# Shaping a minibinder against 3-hydroxyacyl-ACP dehydratase

A phenylalanine in a loop, next to an isoleucine and flanked by charged residues, marked the binding site on the target, a 3-hydroxyacyl-ACP dehydratase from Bacteroidota. A nearby proline-rich loop and a stretch of helix made up most of the remaining site.

Target sequence: MGILDLVIAEGGALKQFIPQRNPIIMVERLHLAEGGKTISSLTIMPDNIFCKDGFLEEPGLIENIAQTAALGVGYAYSNQSKNVPTGYIGAIQKLTIHKLPKSNSVICTEVNVEHEVFNTTLINGKISCEGEILVECSMKIFLDEKK

Starting minibinder, 72 residues: MKYDVKNVYRLILHNKEGKEYKIKAFDKDGKLLFEIKAKDEEDFKRKIKELLDKARKAGINFRDLQVLVVAN

Predicted complex (target, then binder):
């Protein structure tokens, strides 16, 4: 049984964990959110706003990683009956793109929290498709809990 | 609408579902360069794609372009 066979939440159910909506939501299914690790998946539709010539481009990859991190935070806060904070990308420290994923494929995104200091979270993200790692990223996410 | 993407460093994609759809573009010093308003979700999608196409044609490296999504 692969990780993508277990779905914690999907589609409209994600609205309770993150504020992003169509056309700017870049995550579709939540598979794991525990211990600082979050795994999501997304079927890349050809009409996705960040698709060009049949490929999901850099802004879509970055948002997919950032929104996967936000899913993990939102899920954890929801389980504690806390208000879900708003997250913003603060800095991309490392971005390696081996290959852009094709439209109509399913990407799997794994985010691991490395550090949390004050309102800043450092994460590492990996995007894979059919077991092949396509993207690796390190980024800082700022959380705005006063919203 | 006429806008120049040459100095765009940061794009803010603002989505107040059903109420307001906006794109704000800023240079590296935080100066607002232009703002684009959209009528609905389809118009918003079209205008984002058009802006990204302009940026691509202008030679902007998308790794250096900050795209931030703000939702309510």

Binding was never measured; every structure and outcome here was computed. Each variant was built from and compared with the parent, the best design up to that point. Mutations always refer to the binder.

## 1. E41M, R56Y and F62M

In the binder's helix, Glu41 lay against target Asn22 and Pro23, while Arg56 paired with target Glu57 beside the like-charged Lys52. Binder Phe62, in a loop, covered target Glu58 and Pro59.

Versus the parent, the variant was predicted to bind far worse. It had no reliable placement on the target. Losing the Arg56 salt bridge may have mattered, but the mutations could not be separated.

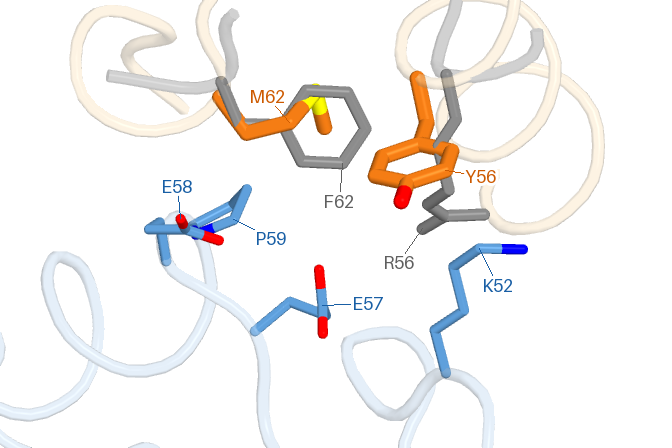
F62M and R56Y near target Lys52, Glu57, Glu58 and Pro59, with old side chains gray, new ones orange and target residues blue. The close-ups each come from a single predicted structure, whose polar contacts are dashed; the text goes by what most predictions agree on, which may be fewer bonds.

## 2. E17D, E41P and F62R

The binder's loop residue Glu17 formed a salt bridge with target Arg21, while Glu41 and Phe62 each touched a target proline.

These mutations likely disfavored complex formation strongly, and the binding mode became uncertain. Proline can disrupt a helix, and arginine may be a poor replacement for a ring resting on target Pro59.

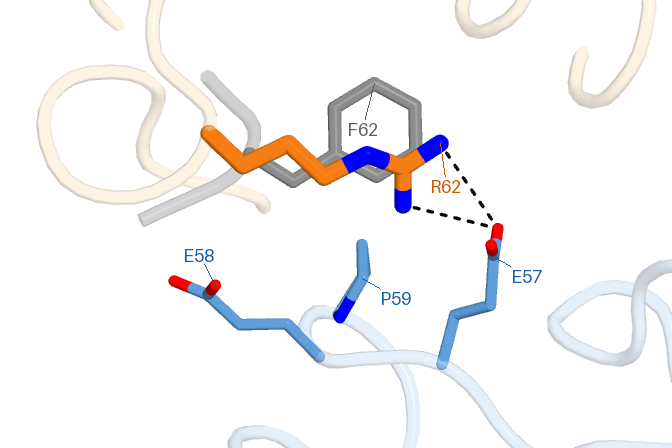
F62R with target Glu57, Glu58 and Pro59.

## 3. K45F

Lys45, in the binder's helix, laid its aliphatic stem on target Pro23 and Ile49 and paired its charge with Asp47.

K45F likely made a looser binder than the parent. Phenylalanine kept the nonpolar contacts but lost the salt bridge, and new packing by binder Phe62 and Arg63 did not compensate. This single mutation suggested that the position needed charge as well as hydrocarbon.

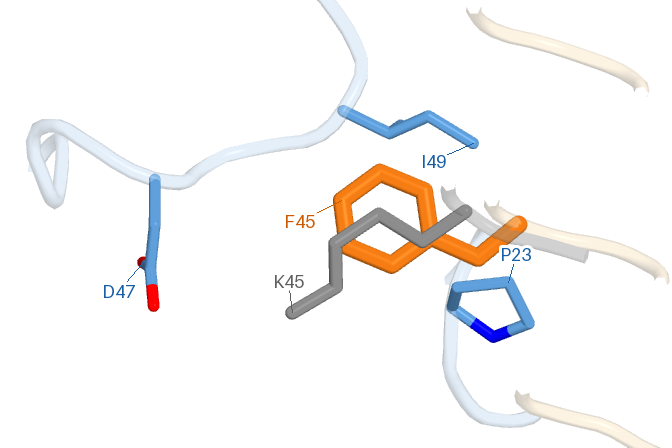
K45F with target Pro23, Asp47 and Ile49.

## 4. F44L, R56Y and V70L

The binder's helical Phe44 rested on target Pro23, Arg56 bridged to target Glu57, and Val70, in the last strand, grazed target Ile24.

Predicted binding was much worse than the parent's, with no dependable pose. R56Y had appeared in variant 1 too, making it a suspect, though again it had company.

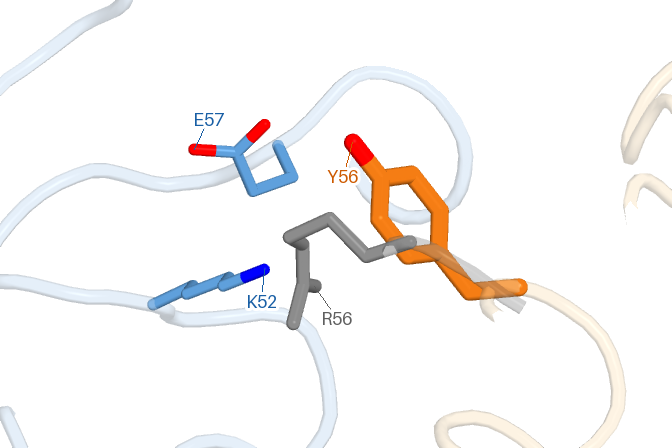
R56Y with target Lys52 and Glu57.

## 5. E17Y, K45L and K49H

Binder Glu17 and Lys45 paired with target Arg21 and Asp47, respectively. Binder Lys49, in the helix, leaned on target Ile49.

Complex formation was expected to suffer greatly, and no clear arrangement emerged. Neither tyrosine nor leucine could sustain the original salt bridges, which fitted the lesson of K45F.

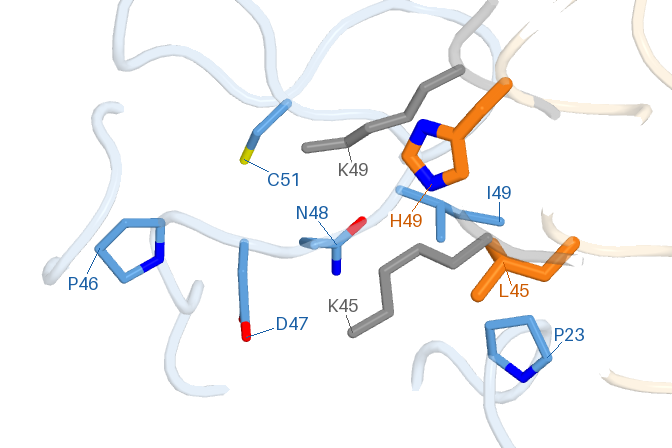
K45L and K49H with target Pro23 and the loop from Pro46 to Cys51.

## 6. E41D, V67K and L68M

Binder Glu41 touched target Asn22 and Pro23. In the last strand, Val67 met target Phe50, and Leu68 brushed target Glu63 and Ile89.

The result was likely a looser binder. The pose shifted: Lys67 paired with target Glu63, Met68 reached target Thr86, and Asp41 had no lasting contact. Binder Arg63 gained a salt bridge to target Glu58, but Asp53 lost its own to target Lys52. The new ion pairs apparently did not repay the lost contacts, including Val67's with Phe50.

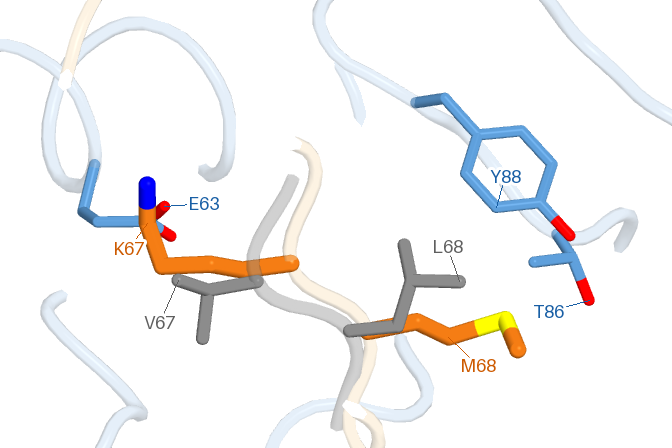
V67K and L68M with target Glu63, Thr86 and Tyr88, the old binder overlaid on the new pose.

## 7. N72P

Asn72, the binder's last residue, only skimmed target Lys147.

N72P was predicted to bind about as well as the parent, which was retained. Proline grazed target Pro19, and binder Arg63 stopped packing against target Leu95. The terminus probably contributed little either way.

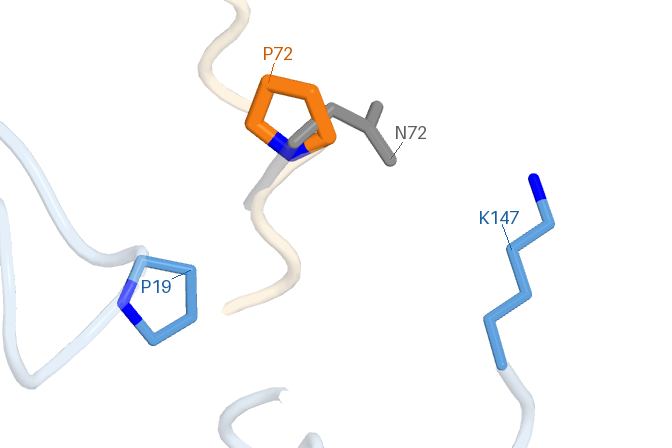
N72P with target Pro19 and Lys147.

## 8. E41S, K49V and V69N

Binder Glu41 and Lys49 touched the target loops, while Val69, in the last strand, sat against target Gln20, Ile24 and Glu63.

The mutations likely disfavored complex formation, and the pose was unresolved. Shorter helical side chains may have lost their reach, and asparagine may have been too polar beside target Ile24.

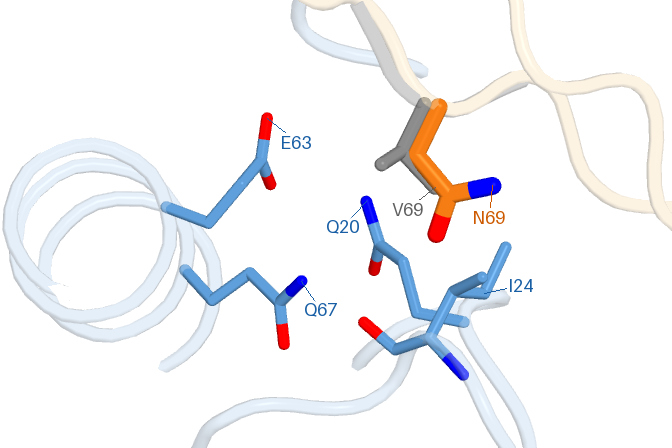
V69N with target Gln20, Ile24, Glu63 and Gln67, the variant overlaid on the earlier pose.

## 9. F62L

Binder Phe62 spanned target Glu58 and Pro59.

F62L likely made the binder neither tighter nor looser, and was not kept. Leucine held on to Pro59 alone, while binder Leu13 gained contact with target Phe50. An aromatic ring therefore seemed dispensable here.

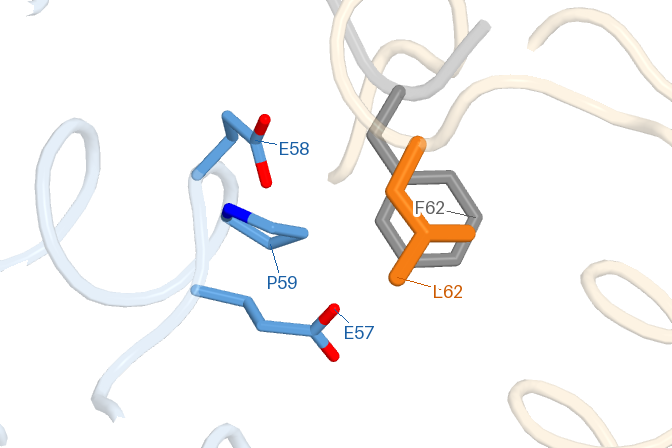
F62L with target Glu57, Glu58 and Pro59.

## 10. G18E and L68I

The binder's loop residue Gly18 had no consistent target contact, and Leu68 lay at the fringe of target Glu63 and Ile89.

The variant was predicted to bind better and became the parent. Glu18 packed against target Arg21, while Ile68 remained peripheral. Binder Leu13 reached target Phe50, Phe62 reached target Glu57, and Arg63 left target Leu95. An acid near Arg21 and a strand-favoring isoleucine were both plausible contributors.

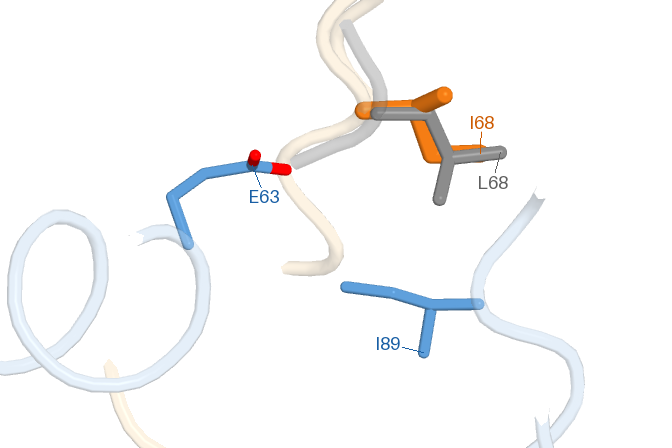
L68I with target Glu63 and Ile89.

## 11. E18G, Q66E and A71I

Binder Glu18 lay on target Arg21. In the last strand, Gln66 made no regular contact and Ala71 touched target Pro19.

This combination likely disfavored complex formation heavily, leaving no trustworthy pose. It removed the Glu18 side chain, and isoleucine may also have crowded Pro19.

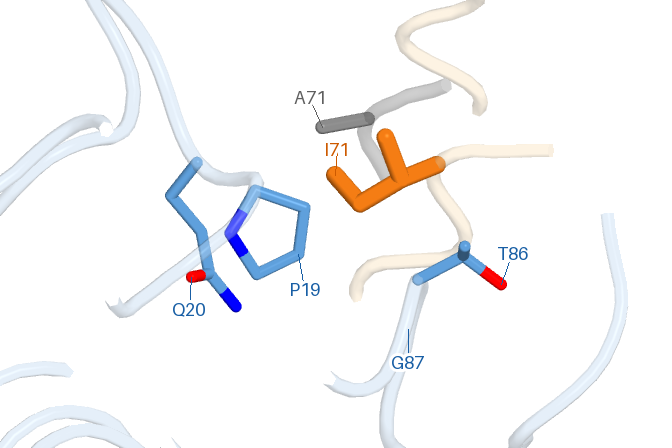
A71I with target Pro19, Gln20, Thr86 and Gly87.

## 12. E41L and D53E

Binder Glu41 contacted target Asn22 and Pro23, and the helical Asp53 paired with target Lys52.

The binder was expected to be far looser than the parent. Glu53 preserved the salt bridge, but Leu41 touched only Pro23. Elsewhere, binder Leu13, Glu18 and Lys45 lost their interactions with target Phe50, Arg21 and Asp47, respectively. Modest local changes had apparently disturbed the wider fit.

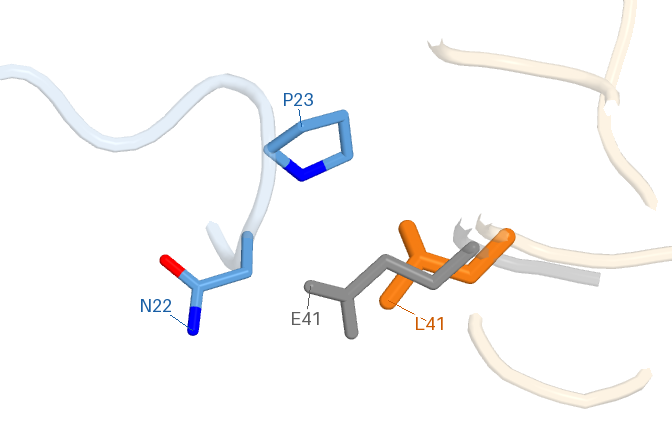
E41L with target Asn22 and Pro23.

## 13. D53G, R56Q and R63I

Binder Asp53 and Arg56 paired with target Lys52 and Glu57, and the loop residue Arg63 now rested on target Ile97.

Modelled binding was far worse than the parent's, without a credible pose. The helix had lost the charges that complemented this part of the target, and glycine may also have destabilized it.

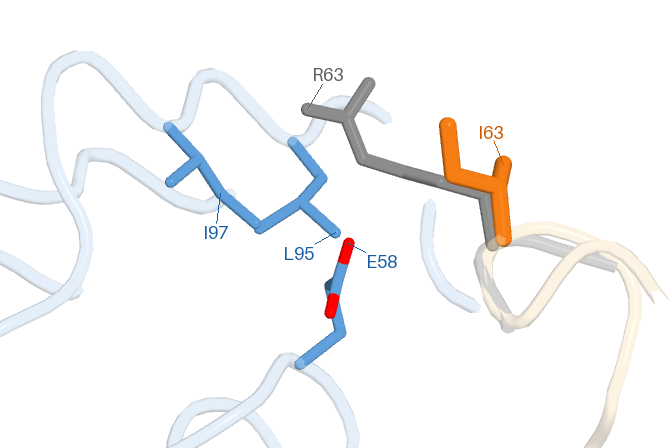
R63I with target Glu58, Leu95 and Ile97, the variant overlaid on the earlier pose.

## 14. I48L and R56W

In the binder's helix, Ile48 met target Ile49, and Arg56 lay along target Lys52 while pairing with Glu57.

The pair likely hindered complex formation severely, and the binder's position was ill defined. Tryptophan offered bulk without the charge to match Glu57, although I48L could not be cleared of blame.

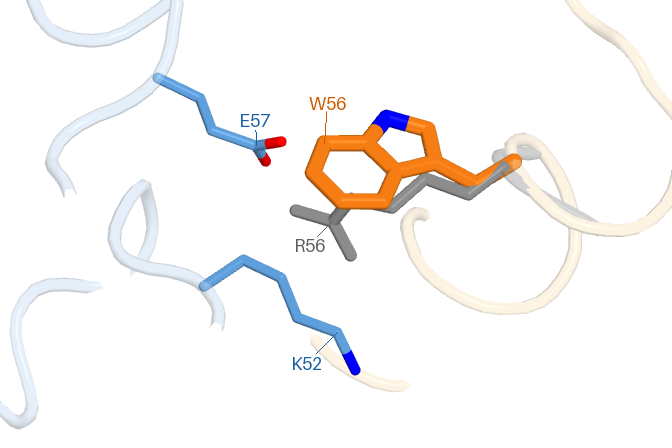
R56W with target Lys52 and Glu57, the variant overlaid on the earlier pose.

## 15. L52V, R56L and A71M

The binder's helical Leu52 touched target Phe50, Arg56 paired with target Glu57, and Ala71 abutted target Pro19.

These changes likely made a much looser binder, and no convincing complex formed in the prediction. Valine's shorter reach, the missing charge and methionine's bulk were all possible causes.

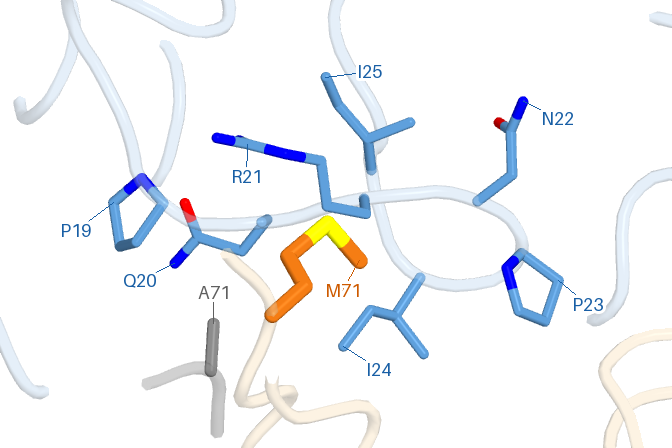
A71M with the target segment from Pro19 to Ile25, the variant overlaid on the earlier pose.

## 16. L11I, K49R and V69A

Leu11, in the binder's first strand, had no stable target contact. Binder Lys49 touched target Ile49, and Val69 touched target Ile24 and Glu63.

Predicted binding improved, and all three mutations were carried forward. Arg49 added a hydrogen bond to the backbone of target Asp47. Ala69 kept its packing and formed hydrogen bonds through its own backbone to target Gln20 and Glu63. Binder Leu13 reached target Ile24, while Ile11 stayed out of contact. The smaller alanine may have let the strand approach more closely, though no variant isolated it.

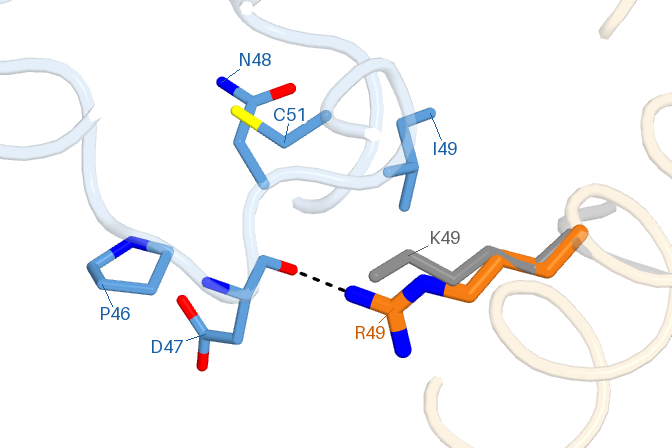
K49R with target Pro46, Asp47, Asn48, Ile49 and Cys51.

## 17. F44H and I68F

Binder Phe44 now covered target Pro23 and Ile24, while Ile68 skimmed target Glu63.

The mutations likely left complex formation essentially unaffected, so the parent stayed. His44 touched only Pro23, and Phe68 reached target Ile89. Binder Glu18 paired with target Lys15, while Arg49 lost its hydrogen bond to target Asp47. Gains and losses may have balanced.

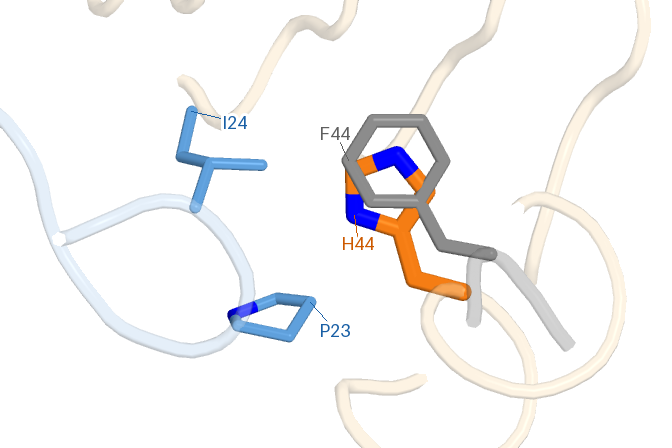
F44H with target Pro23 and Ile24.

## 18. N15L

Asn15, in the binder's first strand, had started out hydrogen-bonded to the backbone of target Asn22 and packed against Ile24.

N15L likely made a tighter binder, and this variant became the parent. Leucine lay against target Arg21, which now also formed a salt bridge with binder Glu18. Covering the arginine's aliphatic stem and pairing its charge apparently outweighed the hydrogen bond.

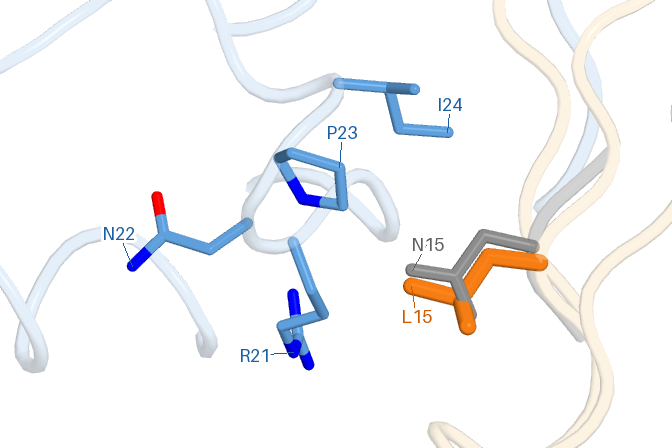
N15L with target Arg21, Asn22, Pro23 and Ile24.

## 19. E17D, R49K and I68L

Binder Glu17 no longer had a persistent contact, and Ile68 grazed target Glu63. Binder Arg49 touched target Ile49 and hydrogen-bonded to the backbones of Asp47, Asn48 and Cys51.

The variant was predicted to bind about equally well and was not adopted. Asp17 stayed free, Leu68 met target Ile89, and Lys49 kept only the packing. The arginine's hydrogen bonds thus seemed dispensable, unless another change offset their loss.

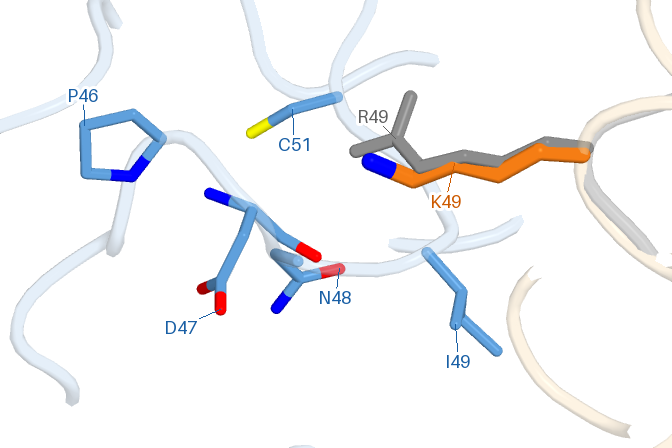
R49K with target Pro46, Asp47, Asn48, Ile49 and Cys51.

## What the predictions favored

The best design was variant 18, carrying L11I, N15L, G18E, K49R, L68I and V69A. It was predicted to bind far better than the start, with a confidently modelled interface.

Final sequence: MKYDVKNVYRIILHLKEEKEYKIKAFDKDGKLLFEIKAKDEEDFKRKIRELLDKARKAGINFRDLQVIAVAN

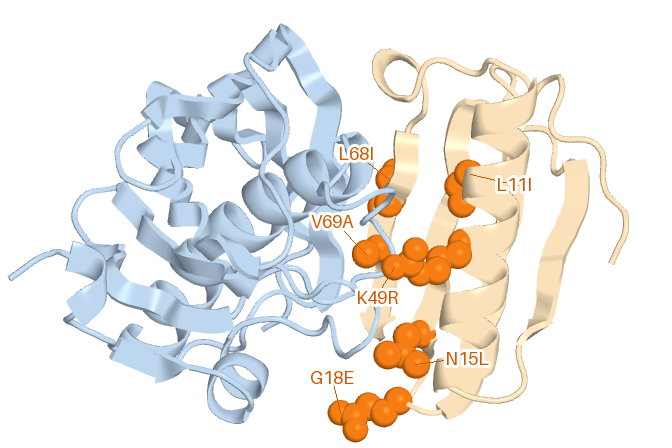
The final complex, with the target pale blue, the binder pale orange and the side chains that differ from the start as orange spheres.

The predictions favored nonpolar cover for target Pro23, Ile24, Ile49, Phe50 and Pro59, supplied by binder Leu13, Phe44, Ile48, Leu52, Phe62 and Val67. Around that core they favored matched charges: binder Glu18 with target Arg21, Lys45 with Asp47, Asp53 with Lys52, and Arg56 with Glu57. Single mutations supported leucine at binder position 15 and a positive charge at 45. Position 49 accepted arginine or lysine, 62 accepted leucine, and 68 and 72 were fairly tolerant.

Small side chains appeared to suit binder positions 69 and 71. Every variant that replaced Glu41 or Arg56, or enlarged Ala71, was predicted to bind worse, although each carried other mutations. Those changes looked best avoided, as did placing a charge at binder position 67 or trading a salt bridge for hydrophobic bulk.